Design review of a minibinder against the Copine-C C2 domain

The target was the C2 domain of Copine-C from Dictyostelium discoideum.

Target sequence: VTGKIEISAEEICQTNHHIFLSAEGIGLDKKDLFSSDPYYKIYKTNPNGEQLLVFQSIVIKSNVNPLWPELHMELEKFNGGDMFRELLIEVYDYDSIGAHDLIGITRTTTDAILRGVIEYPLIN

Starting binder, 79 residues: MYKIYLILEGSPYILDEEAESKIEALEKLLKVAEEKGLTNFFAFVISDYEEDENILKGKIIDNRASIEEIKEKLKELKQ

Predicted complex (target, then binder):
Amino acid sequence: VTGKIEISAEEICQTNHHIFLSAEGIGLDKKDLFSSDPYYKIYKTNPNGEQLLVFQSIVIKSNVNPLWPELHMELEKFNGGDMFRELLIEVYDYDSIGAHDLIGITRTTTDAILRGVIEYPLIN
Amino acid sequence: MYKIYLILEGSPYILDEEAESKIEALEKLLKVAEEKGLTNFFAFVISDYEEDENILKGKIIDNRASIEEIKEKLKELKQ
């Protein structure tokens, strides 16, 4: 376990369904004693197994407990209208010089994240 | 006042600026995306933000992933 990501979300229904999602990293592994610059990506997994990137967060510098800005997105764009579609969440450590290091991943669904504030262990 | 970012997957911020309105924000993002011919990016407009100790807090009020999406939003706002 290389850390945890805590996710909370709210669905708003007007003419179209929207999701508001907040994410916070908790105790993310450092690769360097002095910094970790985390960001996350969310992919949706299509029925054919293809993973499509639906969101990439900003980088928060020098923080192993980042609180990322809340995102707001149409639900159709986020999960293709399927509340049980697998969402793959990858958390990376940004590196300006080389390839970014993967801190860890977790899998969830829109249905799961809407049930309340949930902490997901990151596996690497 | 809005904070704006333009990000390529796997790259640092291509644009990291401020704007006084949503229209100005989207116009700045569009200009850079078009100048660089970007096709795979994320563009953010963040309001109510506070920066402290390299931590940005705020609300993403708009996020676009294509030039076409930015143009469509601008058309809506200018109606």

All structures and binding effects described here were predicted by computer, and none was measured.

The first mutant was F44N+L56I. In the binder's sheet, F44 had rested on target F55, and L56 on target I58 and P69. It ranked better than the starting design and became the baseline. I56 kept those partners and added target I60, while N44 only grazed target F55 and Q56. The branched isoleucine may have fitted this nonpolar patch better, although either mutation could have been responsible.

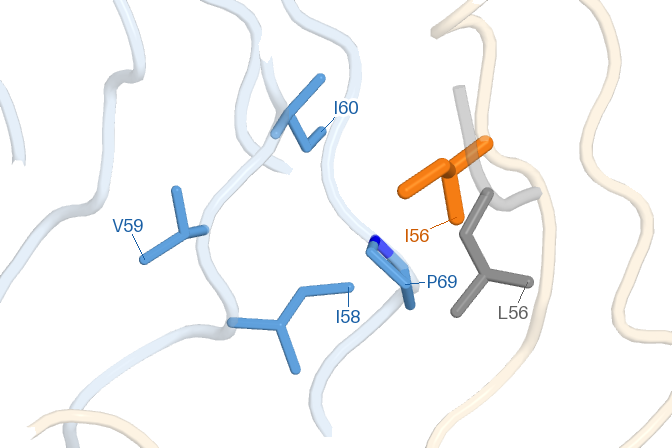
L56I near target I58, V59, I60 and P69, with the old side chain gray, the new one orange and target residues blue. Here and below, any dashes link polar atoms that lie close in one sampled model; some don't hold up in repeat predictions, and the text doesn't count them.

I7W+D62E changed binder I7, which lay against target Q56 from the first strand, and D62, which had no lasting contact. It scored far below the baseline and was dropped. The model could not place the binder reliably, so there were no contacts to explain the result.

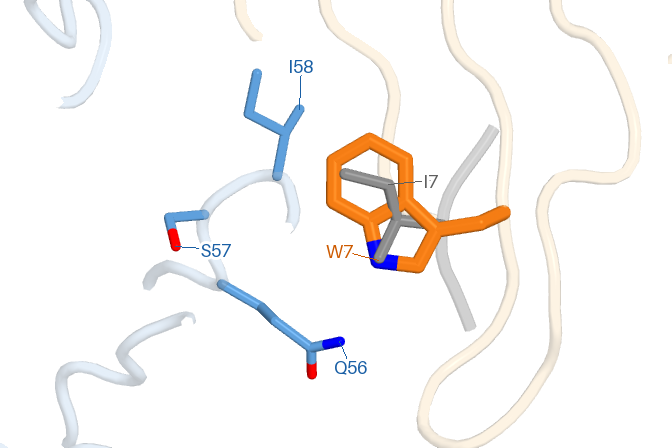
I7W beside target Q56, S57 and I58.

I7W+S11E tried the same tryptophan with a change at binder S11, a second-strand residue without a regular partner. This was a large predicted gain, and both mutations entered the baseline. The binder shifted, and W7 spread across target Y39, Q56 and V59 while hydrogen bonding to the backbone of target S57. E11 hydrogen bonded to target Y94, and binder Y5 and N44 gained bonds to the backbones of target V59 and Q56, respectively. Tryptophan offers both a broad ring and an NH donor, which probably suited this partly polar surface. Its earlier loss suggested that the accompanying mutation mattered, with E11 helping, E62 hurting, or both.

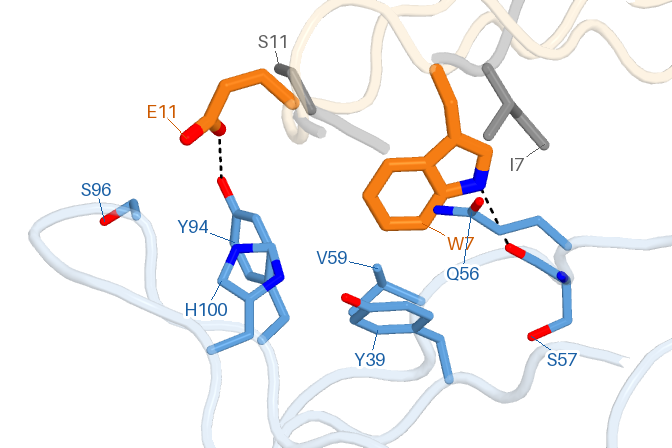
I7W and S11E among target Y39, Q56, S57, V59 and Y94.

In P12V+F42E, binder P12 had lain against target Y94, and F42 had covered target L53, V54, F55 and Q56 from the third strand. The pair was expected to hurt greatly and was not kept. No dependable complex emerged. Putting a charge on a largely hydrophobic patch was a plausible cause, though the proline may also have mattered.

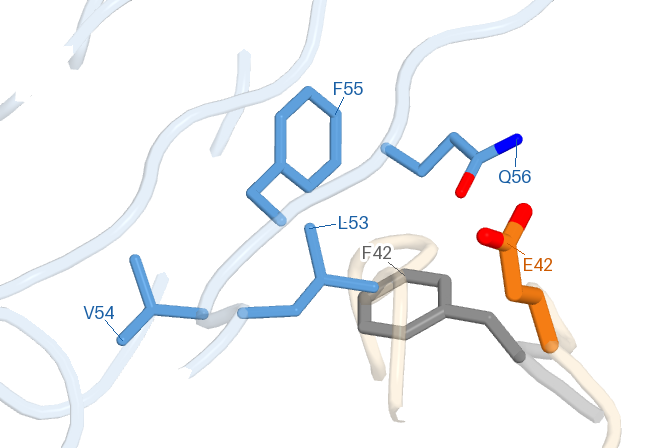
F42E overlaid on the earlier pose, by target L53, V54, F55 and Q56.

I56S+D62Y replaced binder I56, then in contact with target I58, and D62, which brushed target H72. It ranked far worse, and the baseline stood. S56 only skimmed target I60 and L67 through P69, Y62 found no stable partner, and binder N63 lost its hydrogen bonds to target K77. Serine was probably too small and polar to cover target I58.

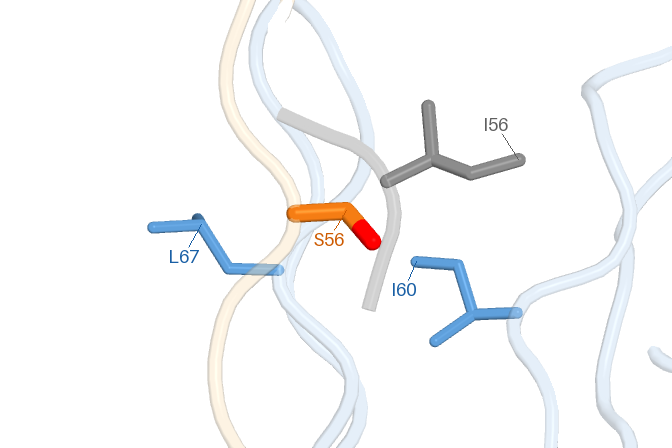
I56S near target I60 and L67, with the old binder overlaid on the new pose.

W7I+E11G altered the binder's tryptophan on target Y39, Q56 and V59 and its glutamate bonded to target Y94. The predicted loss was large, so both residues stayed. The binder moved, I7 reached only target Q56 and I58, and G11 made little contact. Binder Y5 and N44 also lost their bonds to the target backbone. W7 and E11 therefore seemed to support the wider pose, though their shares were not separated.

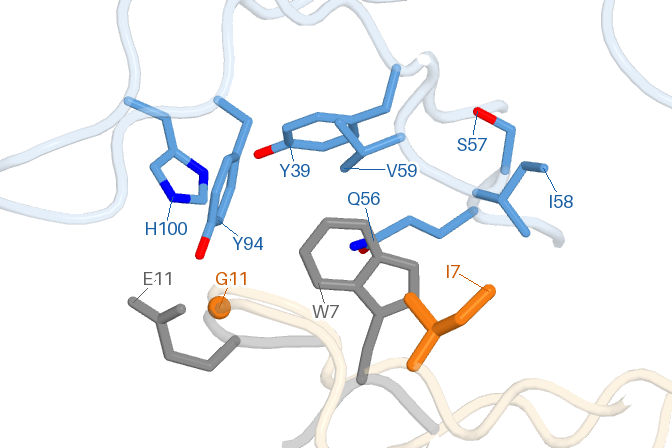
W7I and E11G among target Y39, Q56, I58, V59 and Y94.

Next came G10D+I55T. Binder G10, in a loop, had been in faint contact with target Y94 and H100, while I55, in the fifth strand, had no consistent partner. The mutant scored above the baseline and replaced it. D10 made a backbone hydrogen bond with target H100, and T55 settled against target I60. Nearby, binder N54 now leaned on target K61 and paired with it backbone to backbone. The gain may have come from securing the edges of the interface, with neither mutation tested alone.

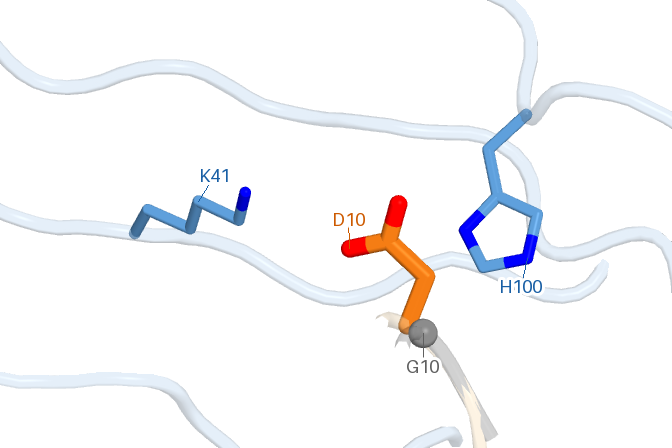
G10D near target K41 and H100.

Y5V+E11I changed binder Y5, which lay on target I58 and bonded to the backbone of target V59, and E11, which both touched and bonded to target Y94. It ranked far worse and was set aside. Its placement was uncertain, perhaps because neither aliphatic side chain could supply the hydrogen bond it replaced.

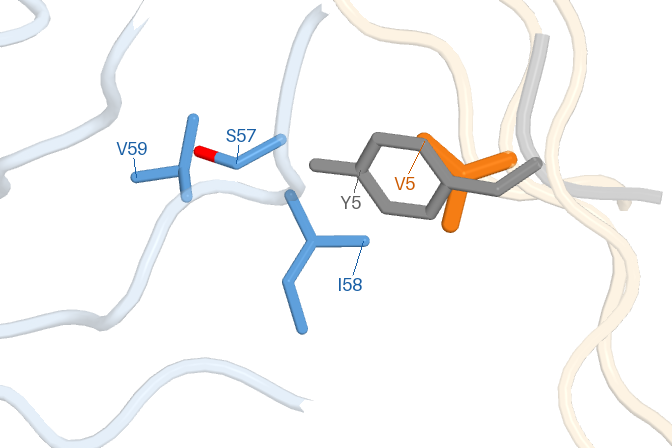
Y5V beside target S57, I58 and V59.

In I46D+E69Q, binder I46 had just reached target I58 from the third strand, and E69, on the second helix, had formed a salt bridge with target K77. A large predicted loss ruled the pair out. No reliable binding arrangement was found. Aspartate may have been unwelcome beside nonpolar target I58, and neutral glutamine could not preserve the charge pair.

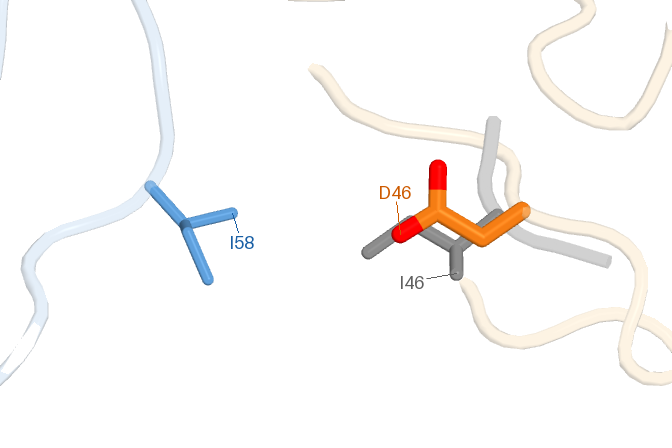
I46D overlaid on the earlier pose, next to target I58.

E11I+I61H replaced the binder's glutamate at target Y94 along with I61, a sixth-strand residue that grazed target H72. It scored far below the baseline and was discarded. H61 kept that faint contact, but I11 had no lasting partner, and binder N54 and T55 lost their backbone pairing and packing, respectively. The lost bond to target Y94 was a likely contributor, consistent with the other mutants that removed E11.

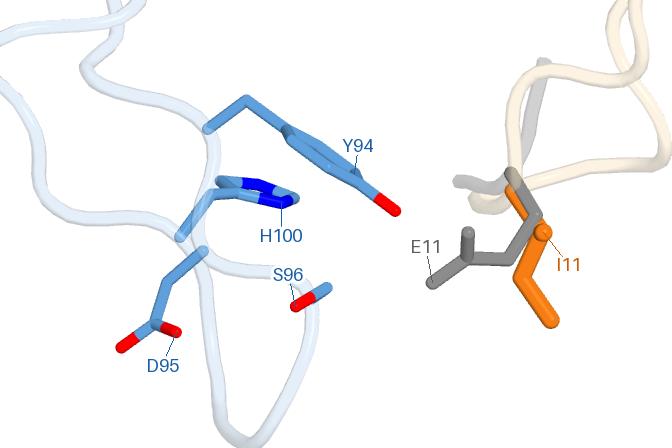
E11I near target Y94, D95, S96 and H100.

Y5W+I56V changed binder Y5, on target I58 and bonded to target V59, and I56, by now only lightly touching target I58 and P69. The combination was expected to hurt badly and was not adopted. W5 covered target I58 and V59 without the hydrogen bond, and V56 met target I58. Binder F42 also lost touch with target L53. A larger ring apparently did not make up for the tyrosine hydroxyl.

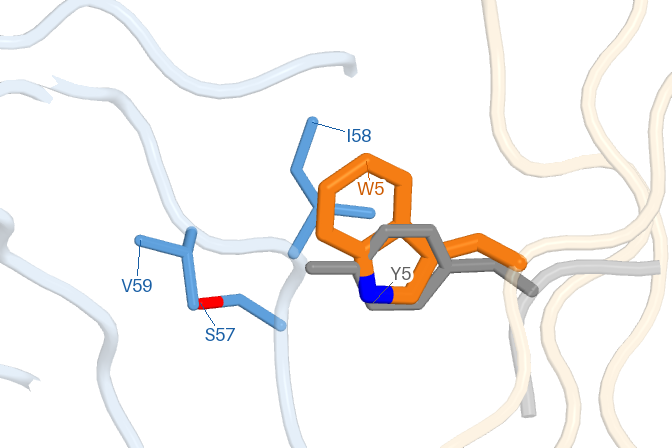
Y5W beside target S57, I58 and V59.

N44Y+I60R involved binder N44, bonded to the backbone of target Q56, and binder I60, which sat on target F55, P69 and L71 and paired its backbone with target E70 and H72. It ranked far worse, leaving the baseline unchanged. The model gave no trustworthy complex. Arginine probably suited that hydrophobic site poorly, and tyrosine may have been too bulky to reproduce the asparagine's bond.

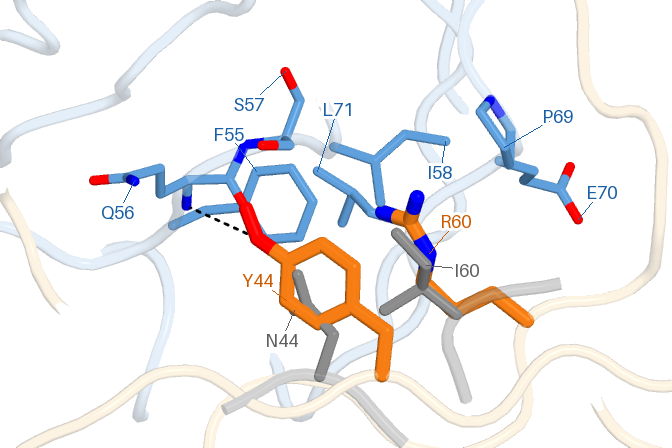
I60R and N44Y among target F55, Q56, P69, E70 and L71.

Y5I+N54W replaced the binder's tyrosine at target I58 and V59 and its loop asparagine paired with target K61. The result was a large predicted loss, and neither was retained. I5 still touched target I58 but made no hydrogen bond, and W54 lay on target S62 instead of K61. Binder D10 gained a salt bridge to target K41, while binder R64 lost one to target E74. The missing bonds to the target backbone may have been the main cost.

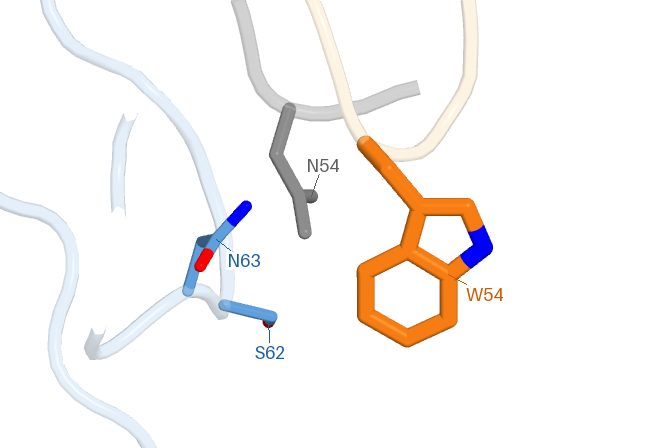
N54W near target S62 and N63, with the old binder overlaid on the new pose.

N54Q+I56L lengthened binder N54, the partner of target K61, and restored leucine where I56 brushed target I58 and P69. It scored below the baseline and was dropped. L56 rested on target I58, but Q54 only skimmed target K61 and S62, and binder T55 left target I60. The salt bridge from binder D10 to target K41 appeared here too. Since the lost pairing used backbone atoms, asparagine may have mattered by shaping the loop.

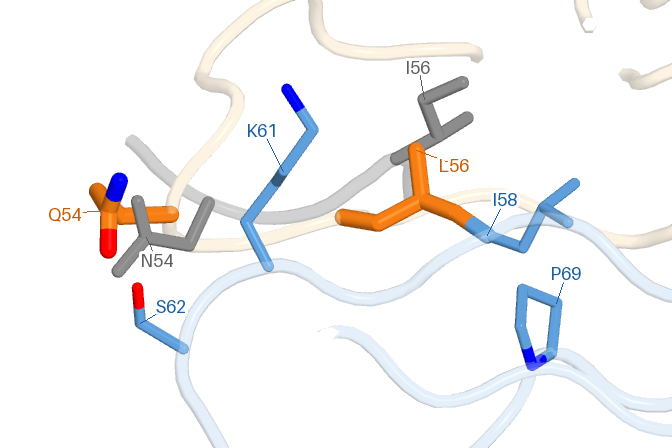
N54Q and I56L near target I58, K61, S62 and P69.

W7S+T55I changed the binder's tryptophan over target Y39, Q56 and V59 and its threonine against target I60. It ranked far worse and was not carried forward. S7 hardly reached target Q56, and I55 had no steady partner. The binder shifted, breaking the bonds from its D10 and E11 to target H100 and Y94. Serine was probably much too small to hold the pose as tryptophan had.

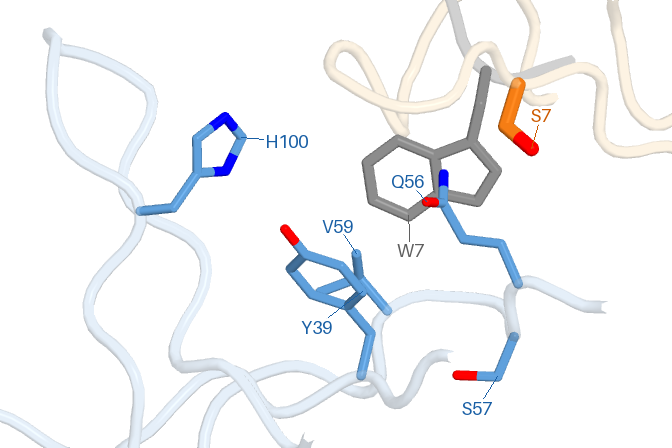
W7S among target Y39, Q56, S57 and V59.

Y5V+R64I combined replacement of the binder's tyrosine at target I58 and V59 with that of R64, a sixth-strand residue that formed a salt bridge with target E74 but also lay near the positive target K77. The expected harm was large, and the baseline held. The binder could not be positioned with confidence. Any relief of charge repulsion was presumably outweighed by losing the salt bridge, the tyrosine or both.

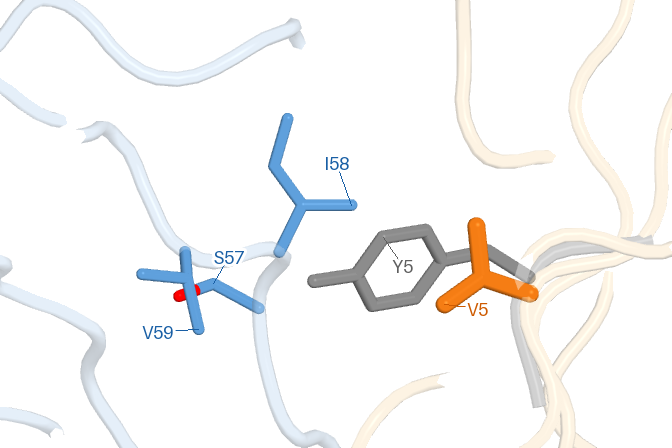
Y5V next to target S57, I58 and V59.

N44A+N54H replaced the binder asparagines that engaged the backbones of target Q56 and K61. It scored far below the baseline and was rejected. A44 made no persistent contact, and H54 formed a backbone hydrogen bond with target N63 instead. In the shifted pose, binder W7 left target Y39 and V59, and binder Y5 lost its hydrogen bond. The asparagines may have helped keep the binder aligned.

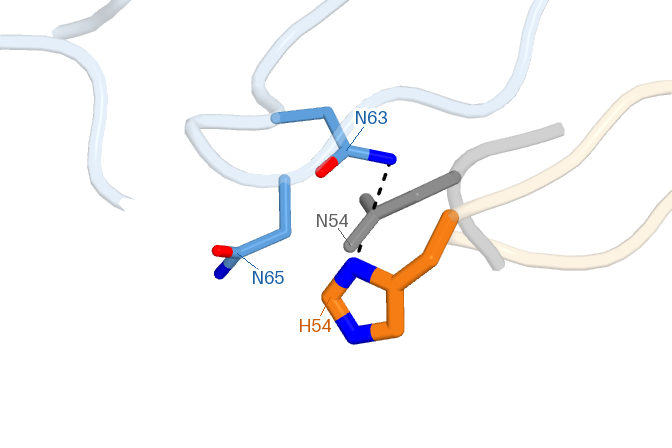
N54H near target N63 and N65, with the old binder overlaid on the new pose.

The best design carried I7W+G10D+S11E+F44N+I55T+L56I. It ranked far better than the start, and its interface was predicted with confidence.

Final binder: MYKIYLWLEDEPYILDEEAESKIEALEKLLKVAEEKGLTNFFANVISDYEEDENTIKGKIIDNRASIEEIKEKLKELKQ

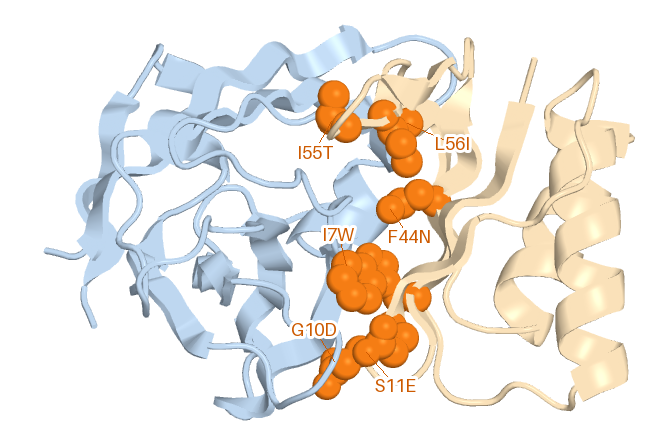
The final complex, with the target pale blue, the binder pale orange and side chains that differ from the start as orange spheres.

The predictions favored a binder that covered the target's stretch from L53 to K61 while hydrogen bonding to its exposed backbone. Binder W7 and Y5 did both, each with a ring and a donor, and N44 added a compact polar contact at target Q56. Around target F55, the preference was for hydrophobic side chains, as in binder F42 and I60, with the latter's backbone paired to target E70 and H72. At the edges, the favored binder had D10 at target H100, E11 and P12 at target Y94, N54 at target K61 and T55 at target I60, with I56 close by. Charge pairs joined binder R64 and K73 to target E74, and binder E69 to target K77.

The predictions argued against shrinking binder W7, removing the hydrogen bonding groups of Y5, E11 or N44, enlarging N54, placing charges on the hydrophobic patches and giving up the salt bridges at R64 or E69. Because every mutant carried two mutations, these preferences remained inferences, best supported at binder positions 5, 7, 11 and 54, where different replacements pointed the same way.